# Fitting an antibody to a cyclophilin-like domain

One patch of the Cyclophilin TM1367-like domain-containing protein from an unclassified Desulfotomaculum poses a mixed chemical problem. Aromatic and aliphatic side chains lie among loops with exposed backbone and scattered charges. A binder has to cover the greasy parts without leaving polar groups stranded.

The target, possibly one domain of a larger protein: MKIIIESGASSWQATINQTPTGQLIFEALPFKCTANRWGKEIYFIIPVAADLEPGSTNVVSKGDLGYWPTGNAFCIFFGATPISEGNKIVAASAVNIFGSIAGDLESLDQVADGDEIYVKKA

The starting antibody Fv: VH: QVQLVESGGGVVQPGRSLRLSCAASGFTFSKYSMHWVRQTPDRGLEWVAIILFDGGVQFYADSVKGRFTISRDNYKNTLYLQMNSLRAEDTAVYFCARDQGPIFPSGYLDYWGQGTLVTVSS VL: DIQMTQSPSTLSASVGDRVTITCRASQSINNQLAWYQQKPGKAPKLLIYKASKLETGVPSRFSGSGSGTEFTLTISGLQPDDFVTYYCLQSGDRPTFGQGTKVEIK

Computed backbone of the complex, before any changes:
Amino acid sequence: MKIIIESGASSWQATINQTPTGQLIFEALPFKCTANRWGKEIYFIIPVAADLEPGSTNVVSKGDLGYWPTGNAFCIFFGATPISEGNKIVAASAVNIFGSIAGDLESLDQVADGDEIYVKKA
Amino acid sequence: QVQLVESGGGVVQPGRSLRLSCAASGFTFSKYSMHWVRQTPDRGLEWVAIILFDGGVQFYADSVKGRFTISRDNYKNTLYLQMNSLRAEDTAVYFCARDQGPIFPSGYLDYWGQGTLVTVSS
Amino acid sequence: DIQMTQSPSTLSASVGDRVTITCRASQSINNQLAWYQQKPGKAPKLLIYKASKLETGVPSRFSGSGSGTEFTLTISGLQPDDFVTYYCLQSGDRPTFGQGTKVEIK
């Protein structure tokens, strides 16, 4: 399932996987939210409730899309968070990995803390 | 009103231990990540450790890793710093500070306690 | 770790002056920067977060600007209570502070 993430003049394509969380998020699109930054992570609150899934993890990969049940947050991981160590990317808590973002991950660094972010079906 | 009150500072010999406490009031303590920060006149402010709102993750500055343990009791609204194997360079005023929240760590420290002095003298 | 270089270390000014304090990050942190004020014997107080956003209750004479690696705190029309020390803090990675700027009365 393909989606588009937009902020300002920039956009990124991403793919949502077939997990229960992925299906719920895709069905709830579009979102218009305020982005938050935590190191090389962008996150924002979405109107989706889902429980942790058996494949959940707090160590993630560049380009992962994660859902954090406690904060109802859509998370975009594109580098180290403030609690990451070595080559690992460490989330604040376990997340459901529900997709991946494609293309130029470094350009995600343009999204400032407080910027508007829009997510829609492709 | 948000209040943070540190206690447990004092004078100790090198190699000994101290436990600092930070009593929190005026906010829902269990929804906020908490930090310890220390200050000396010649080295300025130095971040020491973070513990997430639910106590699930702790992360430390390299200078204290393996010697200090941050913890919290969300029923008593209290943050702790256990300081073992103390060294002369650990002499500082220790502040507890609240991460701007709720839930999501941001790294902006919006409320601070008054500080407690730890002196490690040989 | 991201190093923060704050300048100047000391600044002499008069009441009513406009002053600027600069922090430079060793790596890009986008807007993940805060400014703190610290009075003698007191804890730091948050003035500005997200590089430019005024914390609630902070006077509008304080303003912040910058993104990436270079950041500025501006105080327009210094008041007697502003002759204290200021620090930047980056939160783009493991938190690190600038060395501080003491603003002194001329």
């Amino acid at each position: 399932m393909k989606i588009i993430i937009e902020s300002g003049a920039s956009s990124w394509q991403a793919t949502i996987n077939q997990t229960p969380t992925g299906q719920l998020i895709f069905e709830a699109l579009p979102f218009k939210c305020t982005a938050n930054r935590w190191g090389k992570e962008i996150y924002f609150i979405i109107p989706v409730a889902a429980d942790l899934e058996p494949g959940s993890t707090n160590v993630v990969s560049k380009g992962d899309l994660g859902y954090w049940p406690t904060g109802n947050a859509f998370c975009i991981f594109f580098g180290a968070t403030p609690i990451s160590e070595g080559n690992k990317i460490v989330a604040a808590s376990a997340v459901n990995i529900f997709g991946s973002i494609a293309g130029d991950l470094e350009s995600l660094d343009q999204v400032a803390d407080g910027d508007e972010i829009y997510v829609k079906k492709a | 009103q948000v209040q943070l009150v540190e206690s447990g500072g004092g004078v100790v010999q090198p190699g000994r231990s101290l436990r600092l406490s930070c009593a929190a009031s005026g906010f829902t303590f269990s929804k906020y990540s908490m930090h310890w920060v220390r200050q000396t006149p010649d080295r300025g402010l130095e971040w020491v450790a973070i513990i997430l709102f639910d106590g699930g993750v702790q992360f430390y500055a390299d200078s204290v890793k393996g010697r200090f343990t941050i913890s919290r009791d969300n029923y008593k609204n209290t943050l702790y710093l256990q300081m073992n194997s103390l060294r002369a360079e650990d002499t500082a005023v220790y502040f507890c500070a609240r991460d701007q929240g709720p839930i999501f760590p941001s790294g902006y420290l919006d409320y601070w306690g008054q500080g407690t002095l730890v002196t490690v003298s040989s | 770790d991201i190093q923060m270089t704050q300048s100047p270390s000391t600044l002499s000014a008069s009441v009513g002056d406009r002053v600027t304090i600069t922090c430079r990050a060793s790596q890009s942190i986008n807007n993940q920067l805060a400014w703190y004020q610290q009075k003698p014997g007191k804890a730091p107080k948050l003035l500005i977060y997200k590089a430019s956003k005024l914390e609630t209750g902070v006077p509008s004479r304080f303003s912040g600007s910058g993104s990436g690696t270079e950041f500025t705190l501006t105080i327009s029309g210094l008041q007697p209570d502003d002759f204290v020390t200021y620090y930047c803090l980056q939160s783009g990675d493991r938190p690190t502070f600038g060395q501080g700027t003491k603003v002194e009365i001329k």

Every structure and binding verdict here comes from computation, with no experiment behind it. H: and L: mark the antibody's heavy and light chains, each numbered sequentially, and unprefixed residues belong to the target. Each step modifies the incumbent, the best design so far, and is compared with it.

1. Does H:L52->F, at a CDR-H2 leucine resting on A92, improve recognition of the target? No, predicted recognition worsens, and leucine stays. Phenylalanine reaches W38 and I83 as well as A92, so the wider contact does not explain the loss. A rigid ring may fit this space awkwardly.

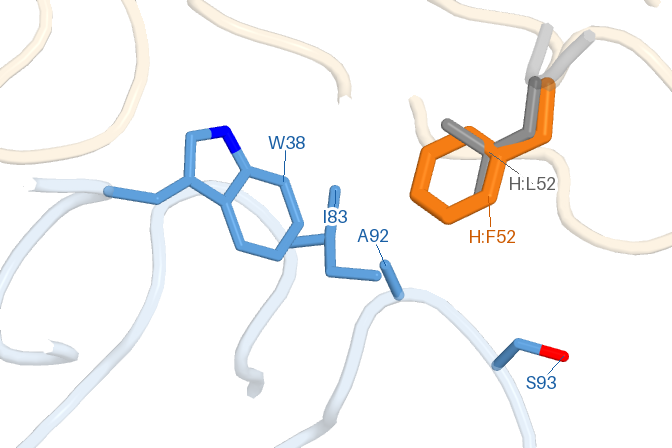
H:L52->F beside W38, I83, A92 and S93, with the old side chain gray, the new one orange and target residues blue. These views use one predicted model apiece and draw its polar contacts as dashes; only those that persist from model to model count as bonds in the text.

2. H:L52 touches A92, while L:R94 in CDR-L3 only grazes P82. Do H:L52->M and L:R94->H together improve or worsen binding? They improve it in the model, and both enter the incumbent. Methionine reaches the same residues as phenylalanine did, perhaps more comfortably because it bends. Histidine lies against P82 and hydrogen-bonds to the S84 backbone. Either substitution could be responsible.

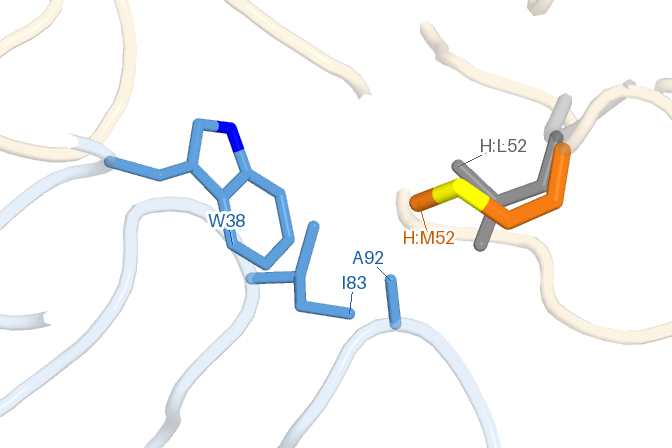
H:L52->M with W38, I83 and A92.

3. H:F104 in CDR-H3 nestles among Y43, I45, W68, G71 and A73. Before H:F104->P goes on an order sheet, does it hurt binding? Yes, predicted binding suffers, so phenylalanine remains. Proline keeps only Y43 and W68, although H:V57 gains contact with I83. The small ring probably leaves much of this hydrophobic pocket empty.

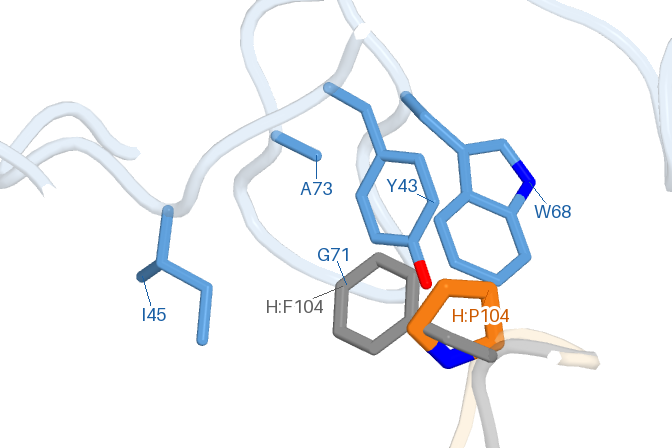
H:F104->P with Y43, I45, W68, G71 and A73.

4. Does H:M52->R, replacing the methionine against W38, I83 and A92, sharpen recognition? No, computed recognition is far worse, and the incumbent stands. No reliable bound arrangement emerges, so there are no new contacts to read. Burying a charge among these nonpolar neighbours is a plausible cause.

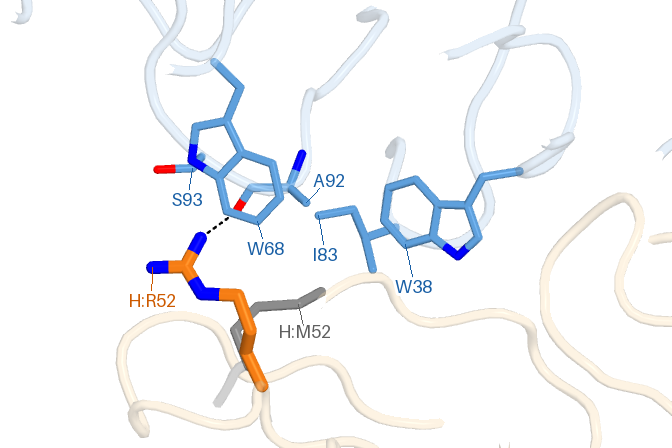
H:M52->R with W38, W68, I83, A92 and S93.

5. H:Y108 in CDR-H3 hydrogen-bonds to D113. Is binding better or worse with H:Y108->A? Worse, the model says, and tyrosine is kept. Alanine makes no lasting contact. L:N31 and L:Q32 also lose their bonds to the D113 and G39 backbones, and L:H94 slips off P82. The tyrosine may help position the neighbouring light chain.

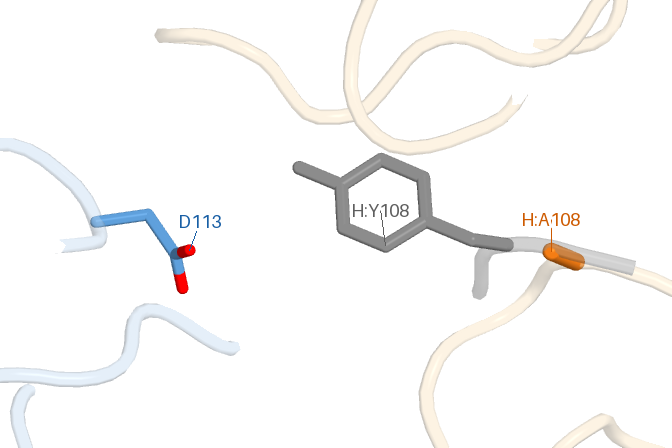
H:Y108->A with D113.

6. H:V57 brushes N58, I83 and A92; H:P105 sits against W38 and A92; L:N31 touches D113 and bonds to its backbone. Would H:V57->Q, H:P105->Y and L:N31->R together harm binding? Yes, predicted binding falls sharply, and none is adopted. Glutamine hydrogen-bonds to N58 and the A91 and A92 backbones, tyrosine meets W38 and P82, and arginine pairs with D115. However, H:M52 loses W38 and L:K50 loses its salt bridge to D113. The new contacts may come at the expense of better ones, though blame cannot be assigned.

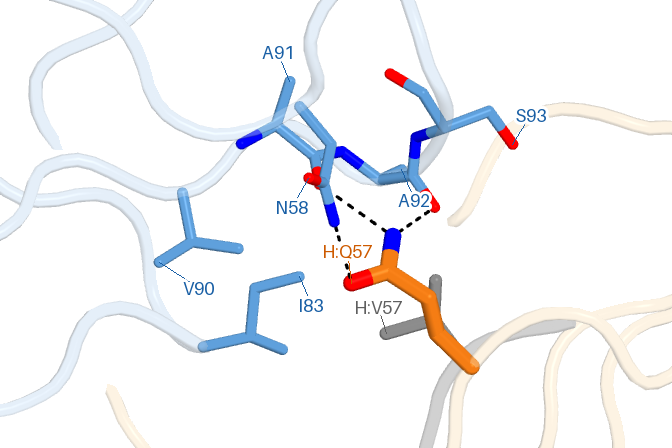
H:V57->Q with N58, I83, V90, A91, A92 and S93.

7. L:K50 in CDR-L2 lies against D113 and forms a salt bridge with it. Does L:K50->Y improve recognition? No, modelled recognition declines, so lysine stays. Tyrosine still touches D113 but offers no positive charge, and L:N31 loses its packing there too. This aspartate appears to prefer a charged partner.

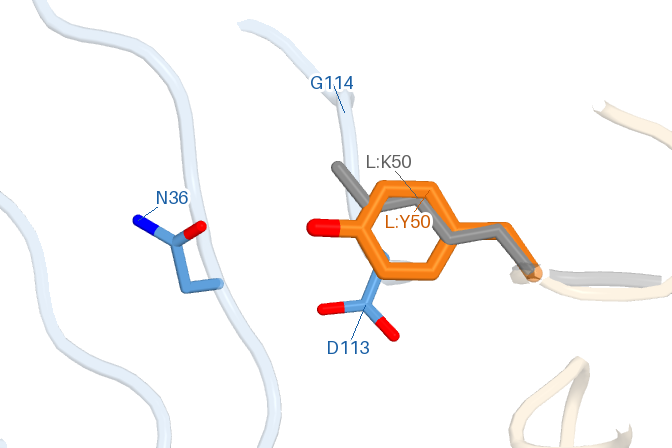
L:K50->Y with N36, D113 and G114.

8. H:I103 contacts W68 and T70, while L:G92 skims G39 and K40, and L:D93 skims T81 and P82. Do H:I103->L, L:G92->Y and L:D93->Y help or hinder binding? They are predicted to help, and all are carried forward. Leucine holds W68, L:Y92 covers G39 and K40 and hydrogen-bonds to D109, and L:Y93 settles on A80. H:P105 regains a backbone hydrogen bond to W38, while L:N31 lets go of D113 and L:Q32 loses its bond to G39. Fuller coverage by CDR-L3 may outweigh those losses, but the credit cannot be divided.

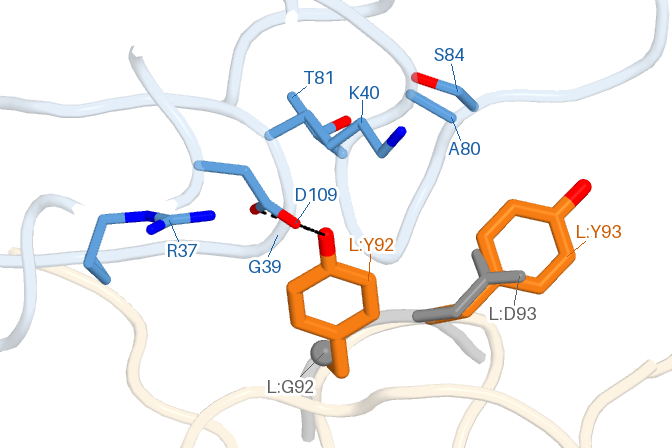
L:G92->Y and L:D93->Y with R37, G39, K40, A80, T81, S84 and D109.

9. L:P95 in CDR-L3 makes only glancing contact with P82. Before ordering L:P95->F, should we expect it to hurt binding? No, it helps in the model and joins the incumbent. The ring covers P82 and I83, L:H94 gains a backbone-to-backbone bond with P82, and L:Q32 touches W38 and recovers its G39 bond. Burying this nonpolar stretch probably outweighs the contacts that L:N30, L:K50 and L:Y92 give up at D109, D113 and K40.

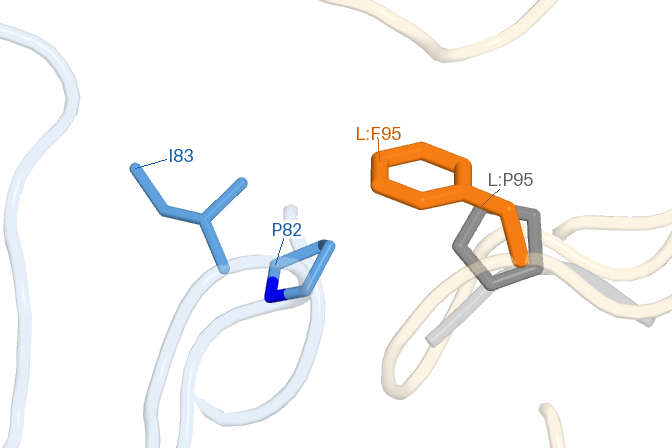
L:P95->F with P82 and I83.

10. H:F104 occupies the pocket between Y43 and W68, and L:F95 covers P82 and I83. Does pairing H:F104->Y with L:F95->P improve recognition? No, predicted recognition is much worse, and both phenylalanines remain. Tyrosine leaves I45, G71 and A73 for W38, A92 and a hydrogen bond with E41, while proline hardly reaches P82. Undoing step 9 likely costs something, and the hydroxyl may also draw the ring out of place.

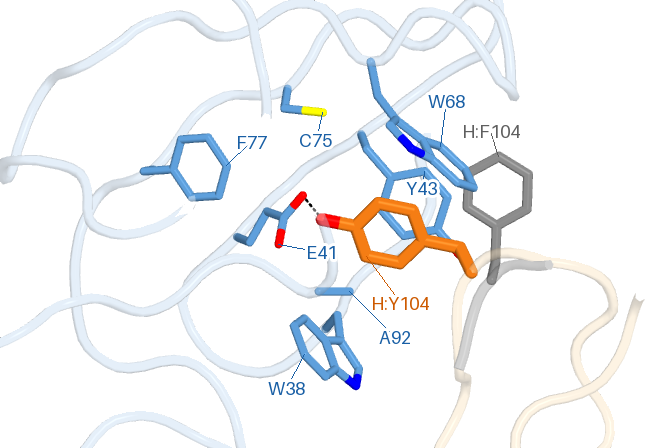
H:F104->Y with W38, E41, Y43, W68, C75, F77 and A92.

11. H:M52 touches I83 and A92, H:F104 fills its pocket, and L:H94 bonds to the P82 and S84 backbones. Do H:M52->F, H:F104->L and L:H94->Q strengthen or weaken binding? They weaken it greatly in the prediction, and the incumbent holds. The model finds no trustworthy complex to inspect. Steps 1 and 3 make both heavy-chain substitutions suspects, without clearing the glutamine.

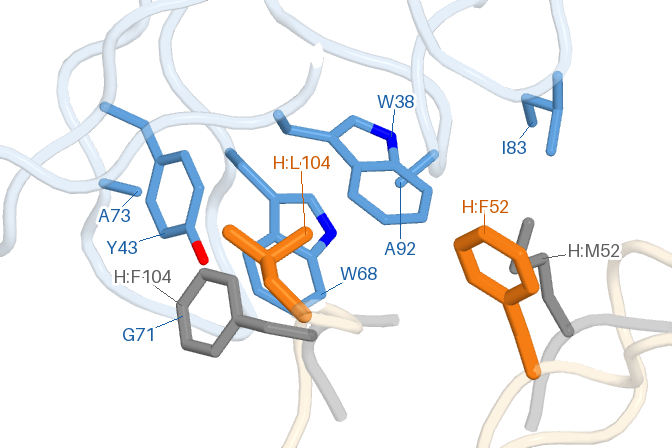
H:F104->L and H:M52->F with W38, Y43, W68, G71, A73, I83 and A92.

12. L:Y93 now lies against A80 and S84. Is there a binding penalty for L:Y93->F? No, it is predicted to be essentially neutral, and the incumbent keeps tyrosine. Phenylalanine touches the same residues, and L:K50 regains packing against D113. The hydroxyl seems dispensable here.

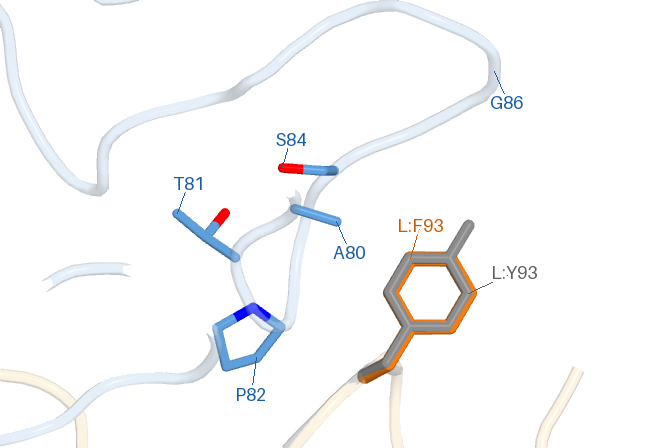
L:Y93->F with A80, T81, P82, S84 and G86.

13. Besides H:F104 in its pocket and L:Y93 on A80 and S84, L:Q32 in CDR-L1 touches W38 and bonds to the G39 backbone. Do H:F104->Y, L:Q32->E and L:Y93->F improve recognition? No, computed recognition worsens, and none is kept. Both light-chain replacements preserve their contacts, but H:Y104 holds only Y43 and W68. Since L:Y93->F alone is neutral, suspicion falls on the poorer pocket fit, though the glutamate's charge may contribute.

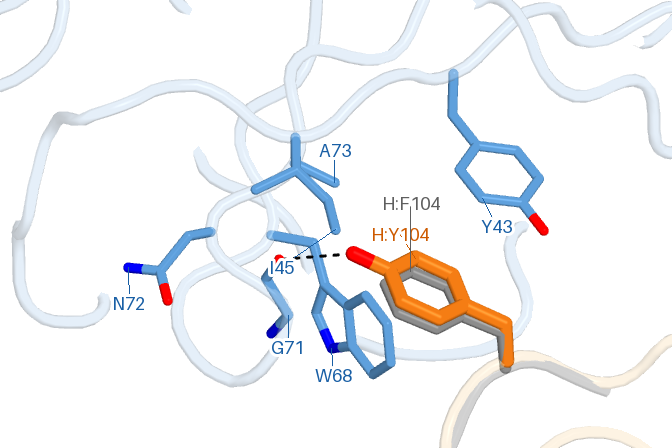
H:F104->Y with Y43, I45, W68, G71, N72 and A73.

14. H:F53 in CDR-H2 covers W68 and T70, H:F104 fills the adjoining pocket, and L:Q32 engages W38 and G39. Which way do H:F53->V, H:F104->V and L:Q32->W move binding? Steeply down, by prediction, so the incumbent is unchanged. H:V53 has no stable contact, H:V104 reaches only W38, Y43 and W68, and tryptophan meets R37 and W38 without the G39 bond. New hydrogen bonds from H:D54 to S93 and L:Y93 to the S84 backbone apparently cannot compensate. Stripping aromatic cover from around W68 is a likely contributor.

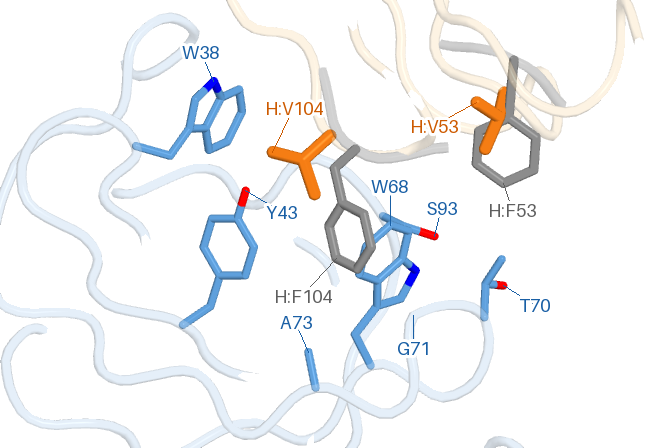
H:F104->V and H:F53->V with W38, Y43, W68, T70, G71, A73 and S93.

15. H:P105, next to the pocket-filling H:F104, touches W38 and A92 and bonds to W38 through its backbone; L:F95 covers P82 and I83. Would ordering H:F104->Y, H:P105->I and L:F95->P cost binding? Yes, expected binding suffers badly, and all are dropped. Tyrosine retains only Y43, isoleucine touches W38 but shifts its backbone bond to Y43, and proline scarcely meets P82. H:L103 also loses W68. CDR-H3 seems to be unseated, although step 10 shows a large predicted loss even without the isoleucine.

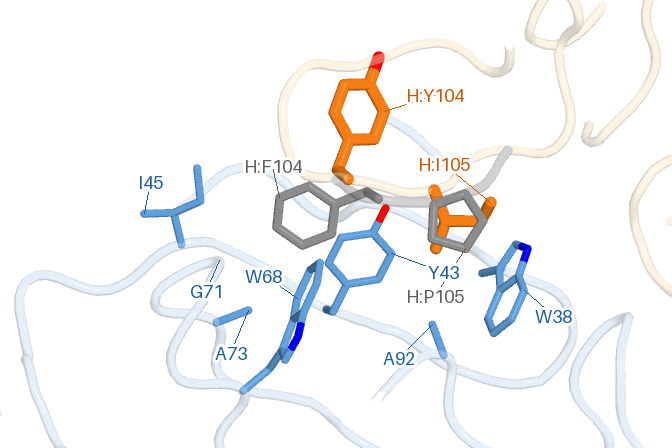
H:F104->Y and H:P105->I with W38, Y43, I45, W68, G71, A73 and A92.

16. L:Y92 now rests only on G39. Does L:Y92->G improve recognition? No, predicted recognition is about the same, and tyrosine stays. Glycine merely brushes G39, T81 and P82. The ring appears to add little in this setting, whatever it may have contributed in step 8.

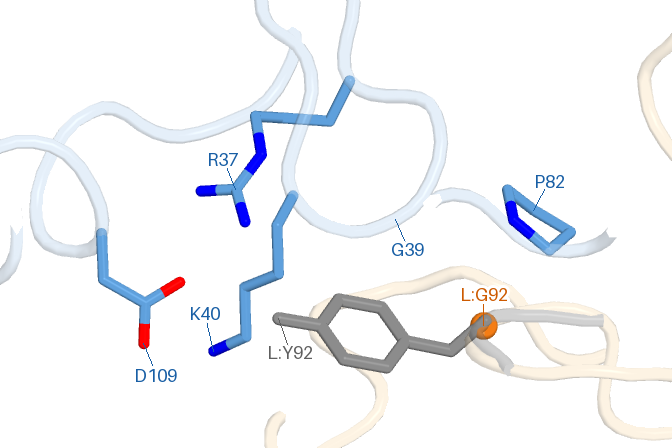
L:Y92->G with R37, G39, K40, P82 and D109.

The best design comes from step 9 and carries H:L52->M, H:I103->L, L:G92->Y, L:D93->Y, L:R94->H and L:P95->F. It is predicted to bind far better than the starting antibody, with a confidently modelled interface.

Its sequence is: VH: QVQLVESGGGVVQPGRSLRLSCAASGFTFSKYSMHWVRQTPDRGLEWVAIIMFDGGVQFYADSVKGRFTISRDNYKNTLYLQMNSLRAEDTAVYFCARDQGPLFPSGYLDYWGQGTLVTVSS VL: DIQMTQSPSTLSASVGDRVTITCRASQSINNQLAWYQQKPGKAPKLLIYKASKLETGVPSRFSGSGSGTEFTLTISGLQPDDFVTYYCLQSYYHFTFGQGTKVEIK

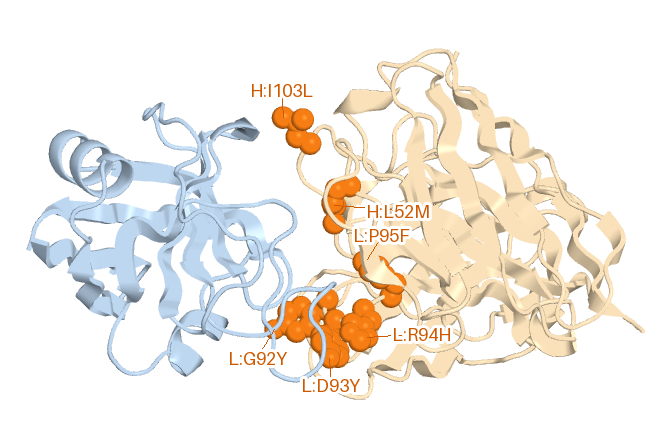
The whole final complex, with the target pale blue, the binder pale orange and side chains that differ from the start as orange spheres.

So what does this target want? The predictions favor phenylalanine at H:104, filling the pocket of Y43, I45, W68, G71 and A73. Every design with a smaller side chain or tyrosine there fares worse, though only proline is tried alone. Around it, H:F53 and H:L103 cover W68 and T70, and H:P105 holds W38. At H:52, beside I83 and A92, the models favor a flexible nonpolar chain over a ring or a positive charge.

Along the loop from A80 to S84, they favor phenylalanine at L:95, accompanied by backbone hydrogen bonds from L:H94 and either tyrosine or phenylalanine at L:93. L:92 tolerates both tyrosine and glycine. H:F59 and H:K65 meet E85 at the end of that stretch, though neither is varied.

At the polar edge, the predictions favor a positive charge at L:50 for D113. They also favor tyrosine over alanine at H:108, even though its bond to D113 does not persist in the final model. Above all, they argue against giving up a well-filled hydrophobic pocket in exchange for extra hydrogen bonds.